Student: Which surface of the target does this minibinder cover?

Tutor: The target is a GYD domain-containing protein, and the 69-residue binder covers one face of a helix, the glycine loop after it and the adjoining strand. All structures and changes in binding described here are predictions, not measurements.

Student: The target sequence is: MAHYLIEVGYTPQSWSSQIDRPASPIDRISPSLAACGGTLQSLYYAFGEVDVVGVIDFPTPEDAAAFALAIGSSGALRLFRTTPLMSVDQGLESLRRAGEIRRHYAPPLTVSVVDQPARS

The starting binder is: GKEEMIAFVKKEGEELAGKLKDEGEKKELREIVEAIVKSPRKLRLAYTNLRQMSSPASKIAYLEVLYAN

Modelled complex:
Amino acid sequence: MAHYLIEVGYTPQSWSSQIDRPASPIDRISPSLAACGGTLQSLYYAFGEVDVVGVIDFPTPEDAAAFALAIGSSGALRLFRTTPLMSVDQGLESLRRAGEIRRHYAPPLTVSVVDQPARS
Amino acid sequence: GKEEMIAFVKKEGEELAGKLKDEGEKKELREIVEAIVKSPRKLRLAYTNLRQMSSPASKIAYLEVLYAN
């Protein structure tokens, strides 16, 4: 089970319909979540760059993608974005590994011409 | 705990059954709920998702899809 940030933007046409008949987005998506083993952790209206933000757990990346395709194919959305998330512990492990990995990376920096002896 | 999740899901199921008029539909819904609470995976999914919902029709649809999957 992994965590995914879900971000949704509605079309003006969808908003117009929703104003006429307000309904919970949780009620709207939950049967689809049941079909892919999804667990809704949270959902909020944002009314900014995106309109709805939530965190949903899916068993596999394929389940997350299938959910996104199913919901995004309706024509009601201008945007459906899915971002895999890490726990703090996973992030800390990534930082520890980055500390070791970066010792082996020569960054693409310009070396001084004076410090480059003639070759061949 | 597990007992609390079972009690919640069964209570939701009985409230939904009370809103149905057909005795056959009530029986089917109760059987679906009994199957769900016996599955640890489906019980946890139902407990987490169902408690966030409001519409009886959507809750019934959710339970039917969860049972089938």

What does Thr48→Asp do?

Tutor: This candidate is predicted to bind more tightly and becomes the current lead. Position 48, in the binder's third helix, rests against target Thr39 with either side chain. The mutation adds a negative charge, but the contacts don't explain the gain.

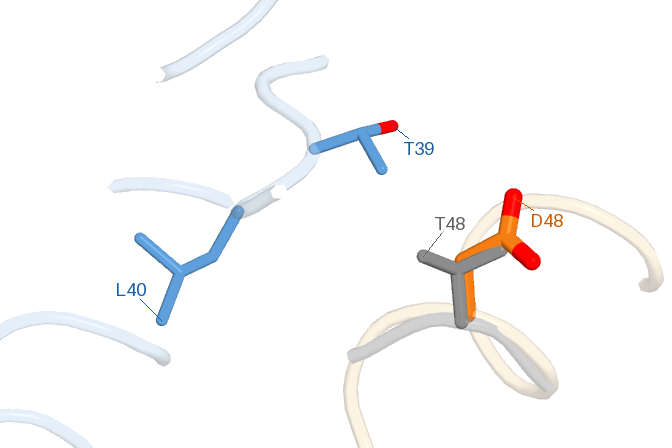
Thr48→Asp beside target Thr39 and Leu40, with the old side chain gray, the new one orange and target residues blue. Each close-up shows one of several predicted models, with close polar atoms joined by dashes; the text follows the consensus of the predictions, so the two can differ.

Student: What about Ser58→His + Asn69→Leu?

Tutor: The modelled interface deteriorates sharply. Ser58, in the binder's fourth helix, lies against target Asp27, and the terminal Asn69 against target Ala35. The candidate has no reliable placement, so its contacts are unknown and neither mutation can be singled out.

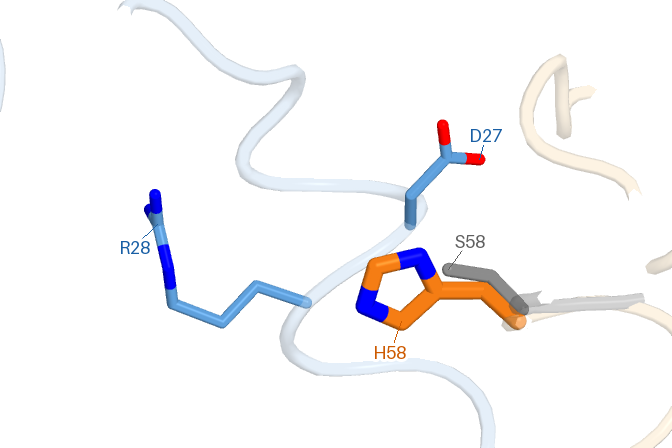
Ser58→His with target Asp27 and Arg28.

Student: And Gln52→Leu + Tyr62→His?

Tutor: It is predicted to bind far more weakly, with no dependable bound structure. Binder Gln52 touches target Leu40 and hydrogen-bonds to its backbone, while binder Tyr62 covers target Ser30 and Ala34. Leucine's side chain cannot hydrogen-bond, and histidine offers a smaller ring; either might matter.

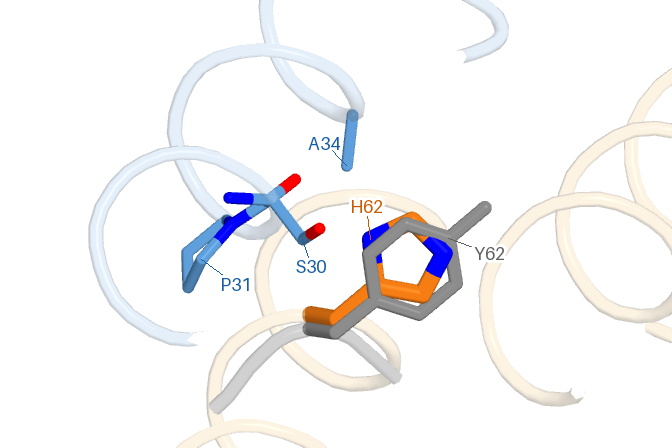
Tyr62→His with target Ser30, Pro31 and Ala34.

Student: How does Val9→Ile + Gln52→Leu + Ser54→Lys + Ser55→Asn fare?

Tutor: Predicted binding is essentially unchanged, so the current lead stays. Binder position 9 has no lasting target contact either way. Leu52 still touches target Leu40 but loses the hydrogen bond. In the binder's loop, Lys54 gives up serine's side-chain bond to target Asp27, though positions 54 and 55 keep their backbone bonds to it.

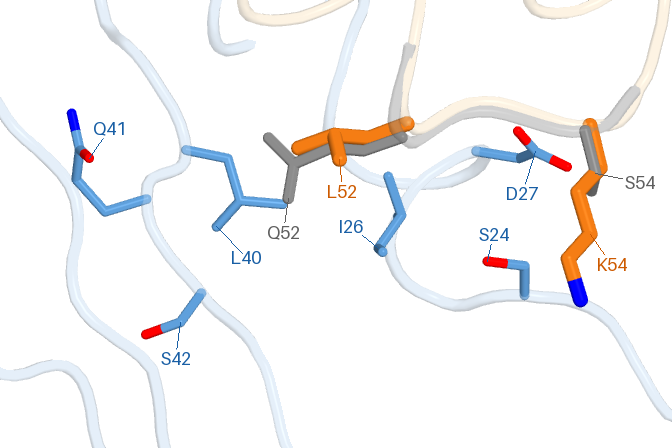
Gln52→Leu + Ser54→Lys with target Ile26, Asp27, Leu40 and their neighbours.

Student: What happens with Gln52→His + Ser58→Ala?

Tutor: The modelled interface improves, and both mutations join the current lead. His52 keeps the bond to target Leu40's backbone and packs against target Ile26 as well as Leu40. Ala58 touches target Asp27 as serine does. A ring that both packs and hydrogen-bonds plausibly suits this spot, though the two mutations' effects aren't separated.

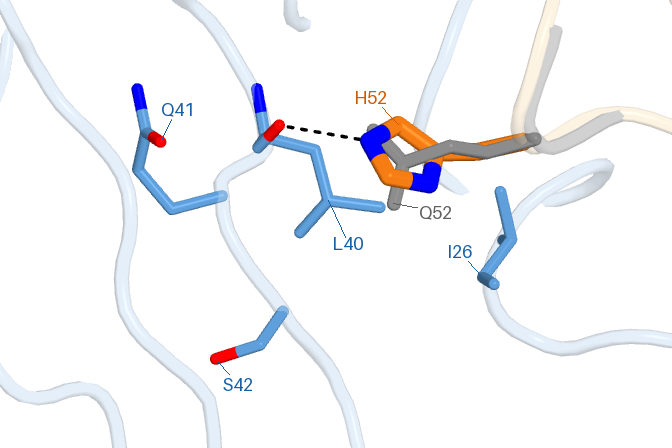
Gln52→His with target Ile26, Leu40, Gln41 and Ser42.

Student: And Glu28→Arg + Arg51→Lys + Ser55→Leu + Ala61→Lys?

Tutor: This candidate is predicted to bind more tightly, so all four carry forward. Binder positions 28 and 51 make no persistent target contact before or after. Leu55 keeps the backbone bond to target Asp27 and adds packing against it, while Lys61 rests on target Pro31, which alanine only grazes. The longer side chains may fill out the interface, but neither earns individual credit.

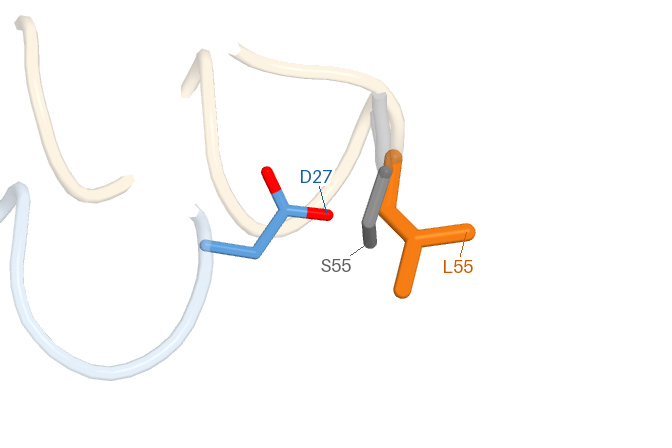
Ser55→Leu with target Asp27.

Student: What does Met53→Leu + Leu55→Asn do?

Tutor: It is predicted to bind more weakly than the current lead. Leu53 keeps methionine's contact with target Ser30 and adds target Ile26. Asn55, however, only brushes target Asp27, losing leucine's packing and backbone bond, which may outweigh the added contact.

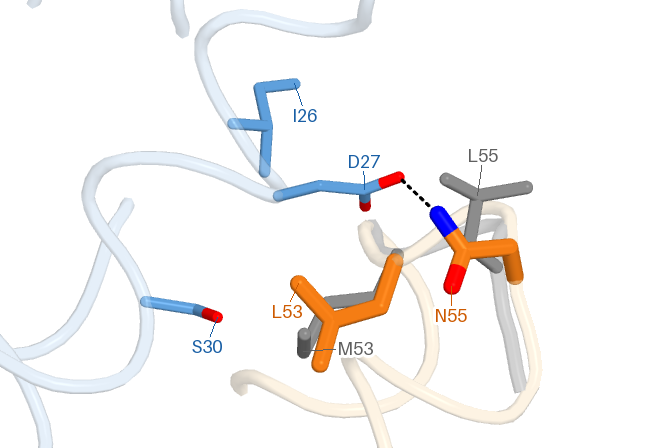
Met53→Leu + Leu55→Asn with target Ile26, Asp27 and Ser30.

Student: How about Asp48→Tyr + Asn49→Asp + Met53→Glu + Lys61→Gln?

Tutor: The modelled interface deteriorates greatly, leaving no trustworthy arrangement. In the current lead, positions 48, 53 and 61 touch target Thr39, Ser30 and Pro31 respectively, and Asn49 bonds to the target backbone at Gly38 and Leu40. Aspartate lacks asparagine's hydrogen-bond donor, and Glu53 might repel target Asp27, but these are only possibilities.

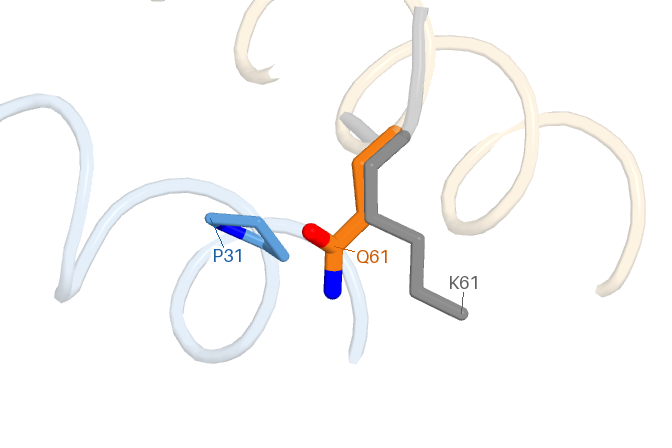
Lys61→Gln near target Pro31, overlaid on the earlier design's pose.

Student: And Asn49→Trp + Met53→His?

Tutor: Predicted binding is much weaker, and the binder's position becomes uncertain. Tryptophan may be too bulky where binder Asn49 meets the target backbone, but histidine also replaces the flexible methionine against target Ser30, so the cause is unresolved.

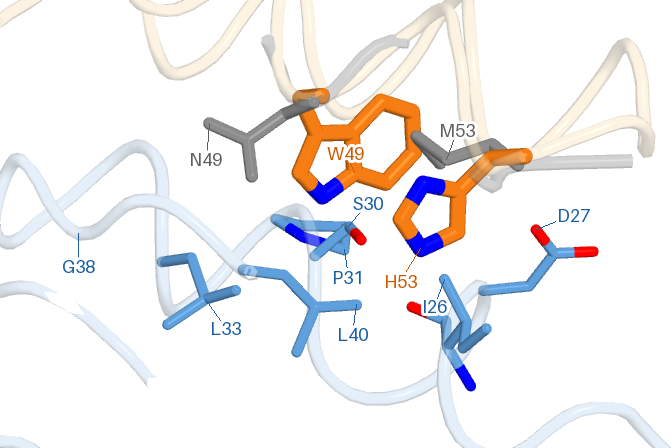
Asn49→Trp + Met53→His near target Ser30, Gly38 and Leu40, overlaid on the earlier design's pose.

Student: What about Ser54→Lys alone?

Tutor: It is predicted to bind far more weakly, with no reliable docking. Binder Ser54 holds target Asp27 through both backbone and hydroxyl, and lysine's opposite charge to aspartate apparently doesn't compensate. Yet the earlier candidate containing Lys54 shows little overall change, so the cost probably depends on the surrounding residues.

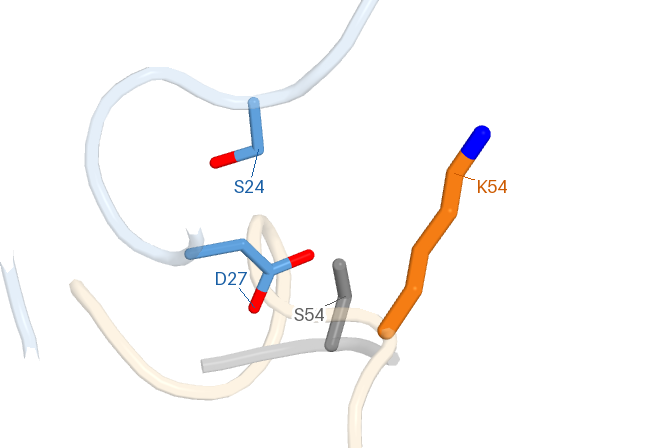
Ser54→Lys with target Ser24 and Asp27.

Student: What comes of Asn49→Ser + His52→Gln + Met53→His + Val65→Met?

Tutor: The modelled interface deteriorates severely, and no new contacts can be trusted. The mutations alter both binder residues that bond to target Leu40, the methionine on target Ser30, and the valine on target Pro31, Ala34 and Ala35. Serine may be too short or the new methionine too long; neither is isolated.

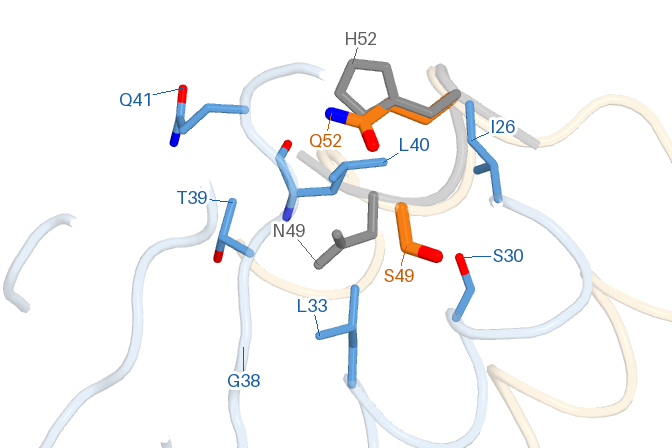
His52→Gln + Asn49→Ser near target Ile26, Gly38 and Leu40, overlaid on the earlier design's pose.

Student: And Tyr62→Arg?

Tutor: Much weaker binding is predicted, without a convincing placement. Binder Tyr62 lies over target Ser30 and Ala34. Those small residues probably suit a broad ring better than a flexible, charged chain.

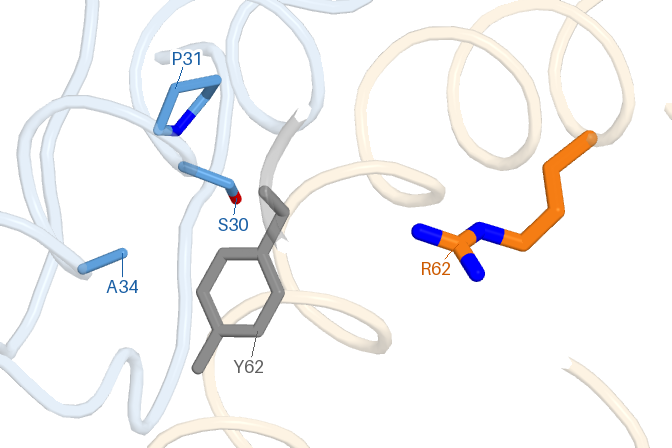
Tyr62→Arg near target Ser30, Pro31 and Ala34, overlaid on the earlier design's pose.

Student: What does Asn69→Leu do by itself?

Tutor: The modelled interface deteriorates greatly. Binder Asn69 sits against target Ala35, whereas leucine only skims Ala34 and Ala35, and binder Val65 loses target Pro31. This suggests that the binder's last helix sits less snugly, despite the more hydrophobic end residue.

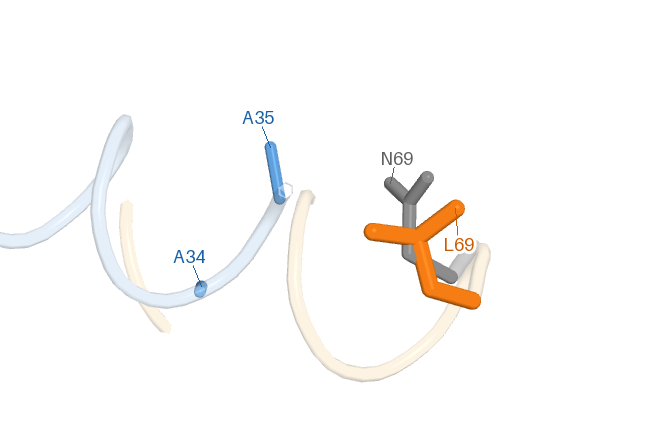
Asn69→Leu with target Ala34 and Ala35.

Student: How does Asn49→Gln fare?

Tutor: It is predicted to bind far more weakly. Gln49 keeps the bond to target Leu40's backbone but trades the one to target Gly38 for one to target Ser30. The amide is the same, just one carbon farther out, so precise reach seems to matter.

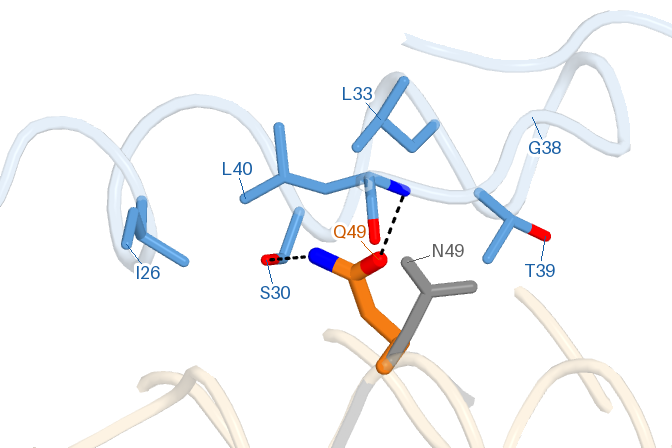
Asn49→Gln with target Ser30, Gly38, Leu40 and their neighbours.

Student: And Asp48→Val + His52→Trp + Ser54→Asn + Tyr62→Phe?

Tutor: Predicted binding falls steeply. Val48 still touches target Thr39, and Phe62 still covers target Ser30 and Ala34. Trp52 keeps histidine's contacts and adds target Gln41 and Ser42, while Asn54 loses the side-chain bond to target Asp27. That loss, or removing the previously helpful Asp48, may contribute; broader contact alone is no guarantee.

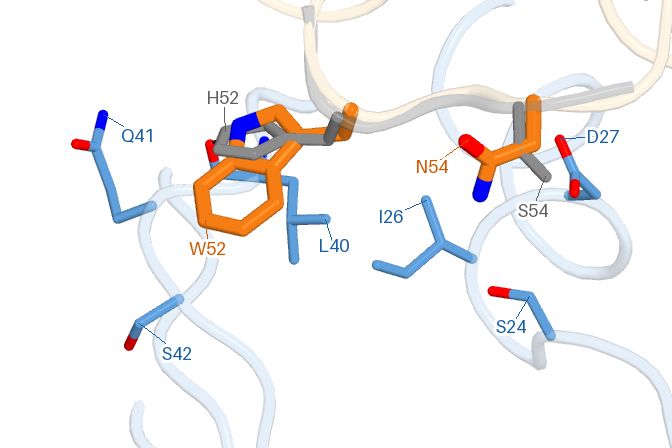
His52→Trp + Ser54→Asn with target Ile26, Asp27, Leu40, Gln41 and Ser42.

Student: What about Met53→His alone?

Tutor: The modelled interface deteriorates sharply. His53 keeps the packing on target Ser30 and even adds a hydrogen bond to it, but binder Leu55 stops packing against target Asp27. The rigid ring may disturb the binder's loop where methionine can adapt.

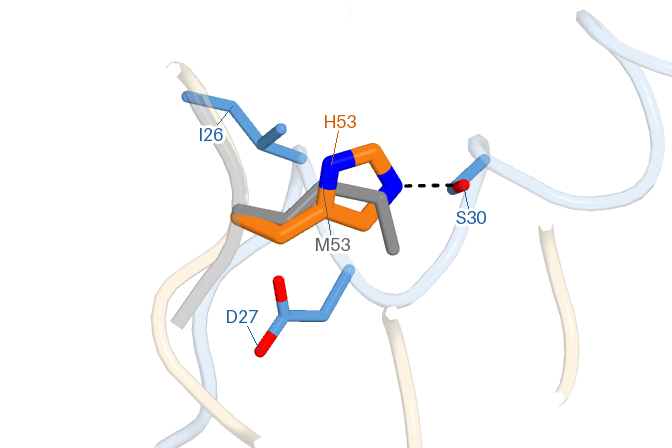
Met53→His with target Ile26, Asp27 and Ser30.

Student: And Leu45→Arg + His52→Leu?

Tutor: This candidate is predicted to bind much more weakly. Arg45, in the third helix, keeps leucine's contact with target Gly37 and bonds to its backbone. Leu52 still touches target Ile26 and Leu40 but loses its hydrogen bond. Binder Asn49 swaps its bonds to the target backbone for one to target Ser30, and binder Ser54 loses its side-chain bond to target Asp27. Either mutation could cause this wider disruption.

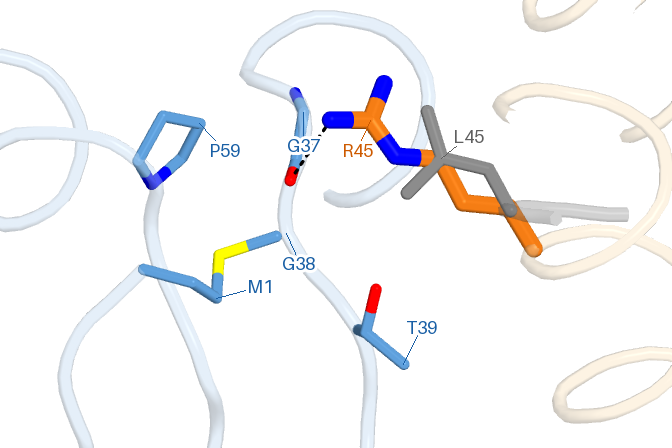
Leu45→Arg with target Gly37, Gly38, Thr39 and nearby residues.

Student: Which design is best overall?

Tutor: The current lead, carrying Glu28→Arg + Thr48→Asp + Arg51→Lys + Gln52→His + Ser55→Leu + Ser58→Ala + Ala61→Lys. It is predicted to bind far more tightly than the starting binder, with a confidently modelled interface.

Its sequence is: GKEEMIAFVKKEGEELAGKLKDEGEKKRLREIVEAIVKSPRKLRLAYDNLKHMSLPAAKIKYLEVLYAN

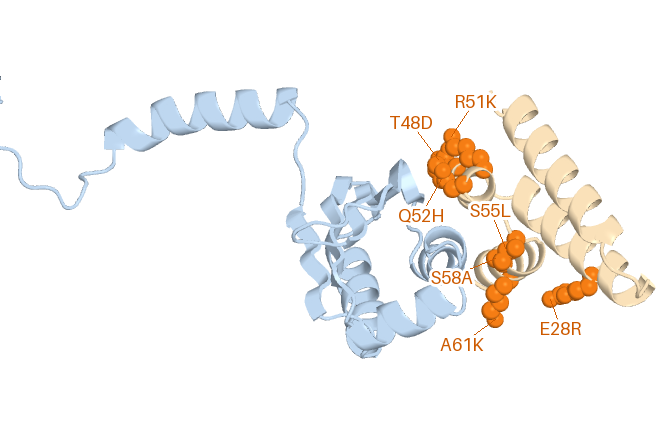
The final complex, with the target pale blue, the binder pale orange and side chains that differ from the start as orange spheres.

Student: So what does this target want from a binder?

Tutor: Along the target's glycine loop and strand, the predictions favor well-placed hydrogen bonds to the backbone: binder Asn49 reaching Gly38 and Leu40, and binder His52 bonding to Leu40 while packing on target Ile26. Nearby, they prefer aspartate to threonine at binder position 48.

Around target Asp27 and Ser30, they favor a binder loop with flexible Met53, small hydroxyl-bearing Ser54 and nonpolar Leu55. Along the target helix, they favor the binder's small Ala58, long Lys61, aromatic Tyr62, compact Val65 and terminal Asn69. Support for positions 52, 55, 58, 61 and 65 comes only from combined mutations.

They argue against lengthening binder Asn49 to glutamine and, in this design, against histidine at 53, lysine at 54, arginine at 62 or leucine at 69. They also caution against gaining a new hydrogen bond at the expense of existing contacts.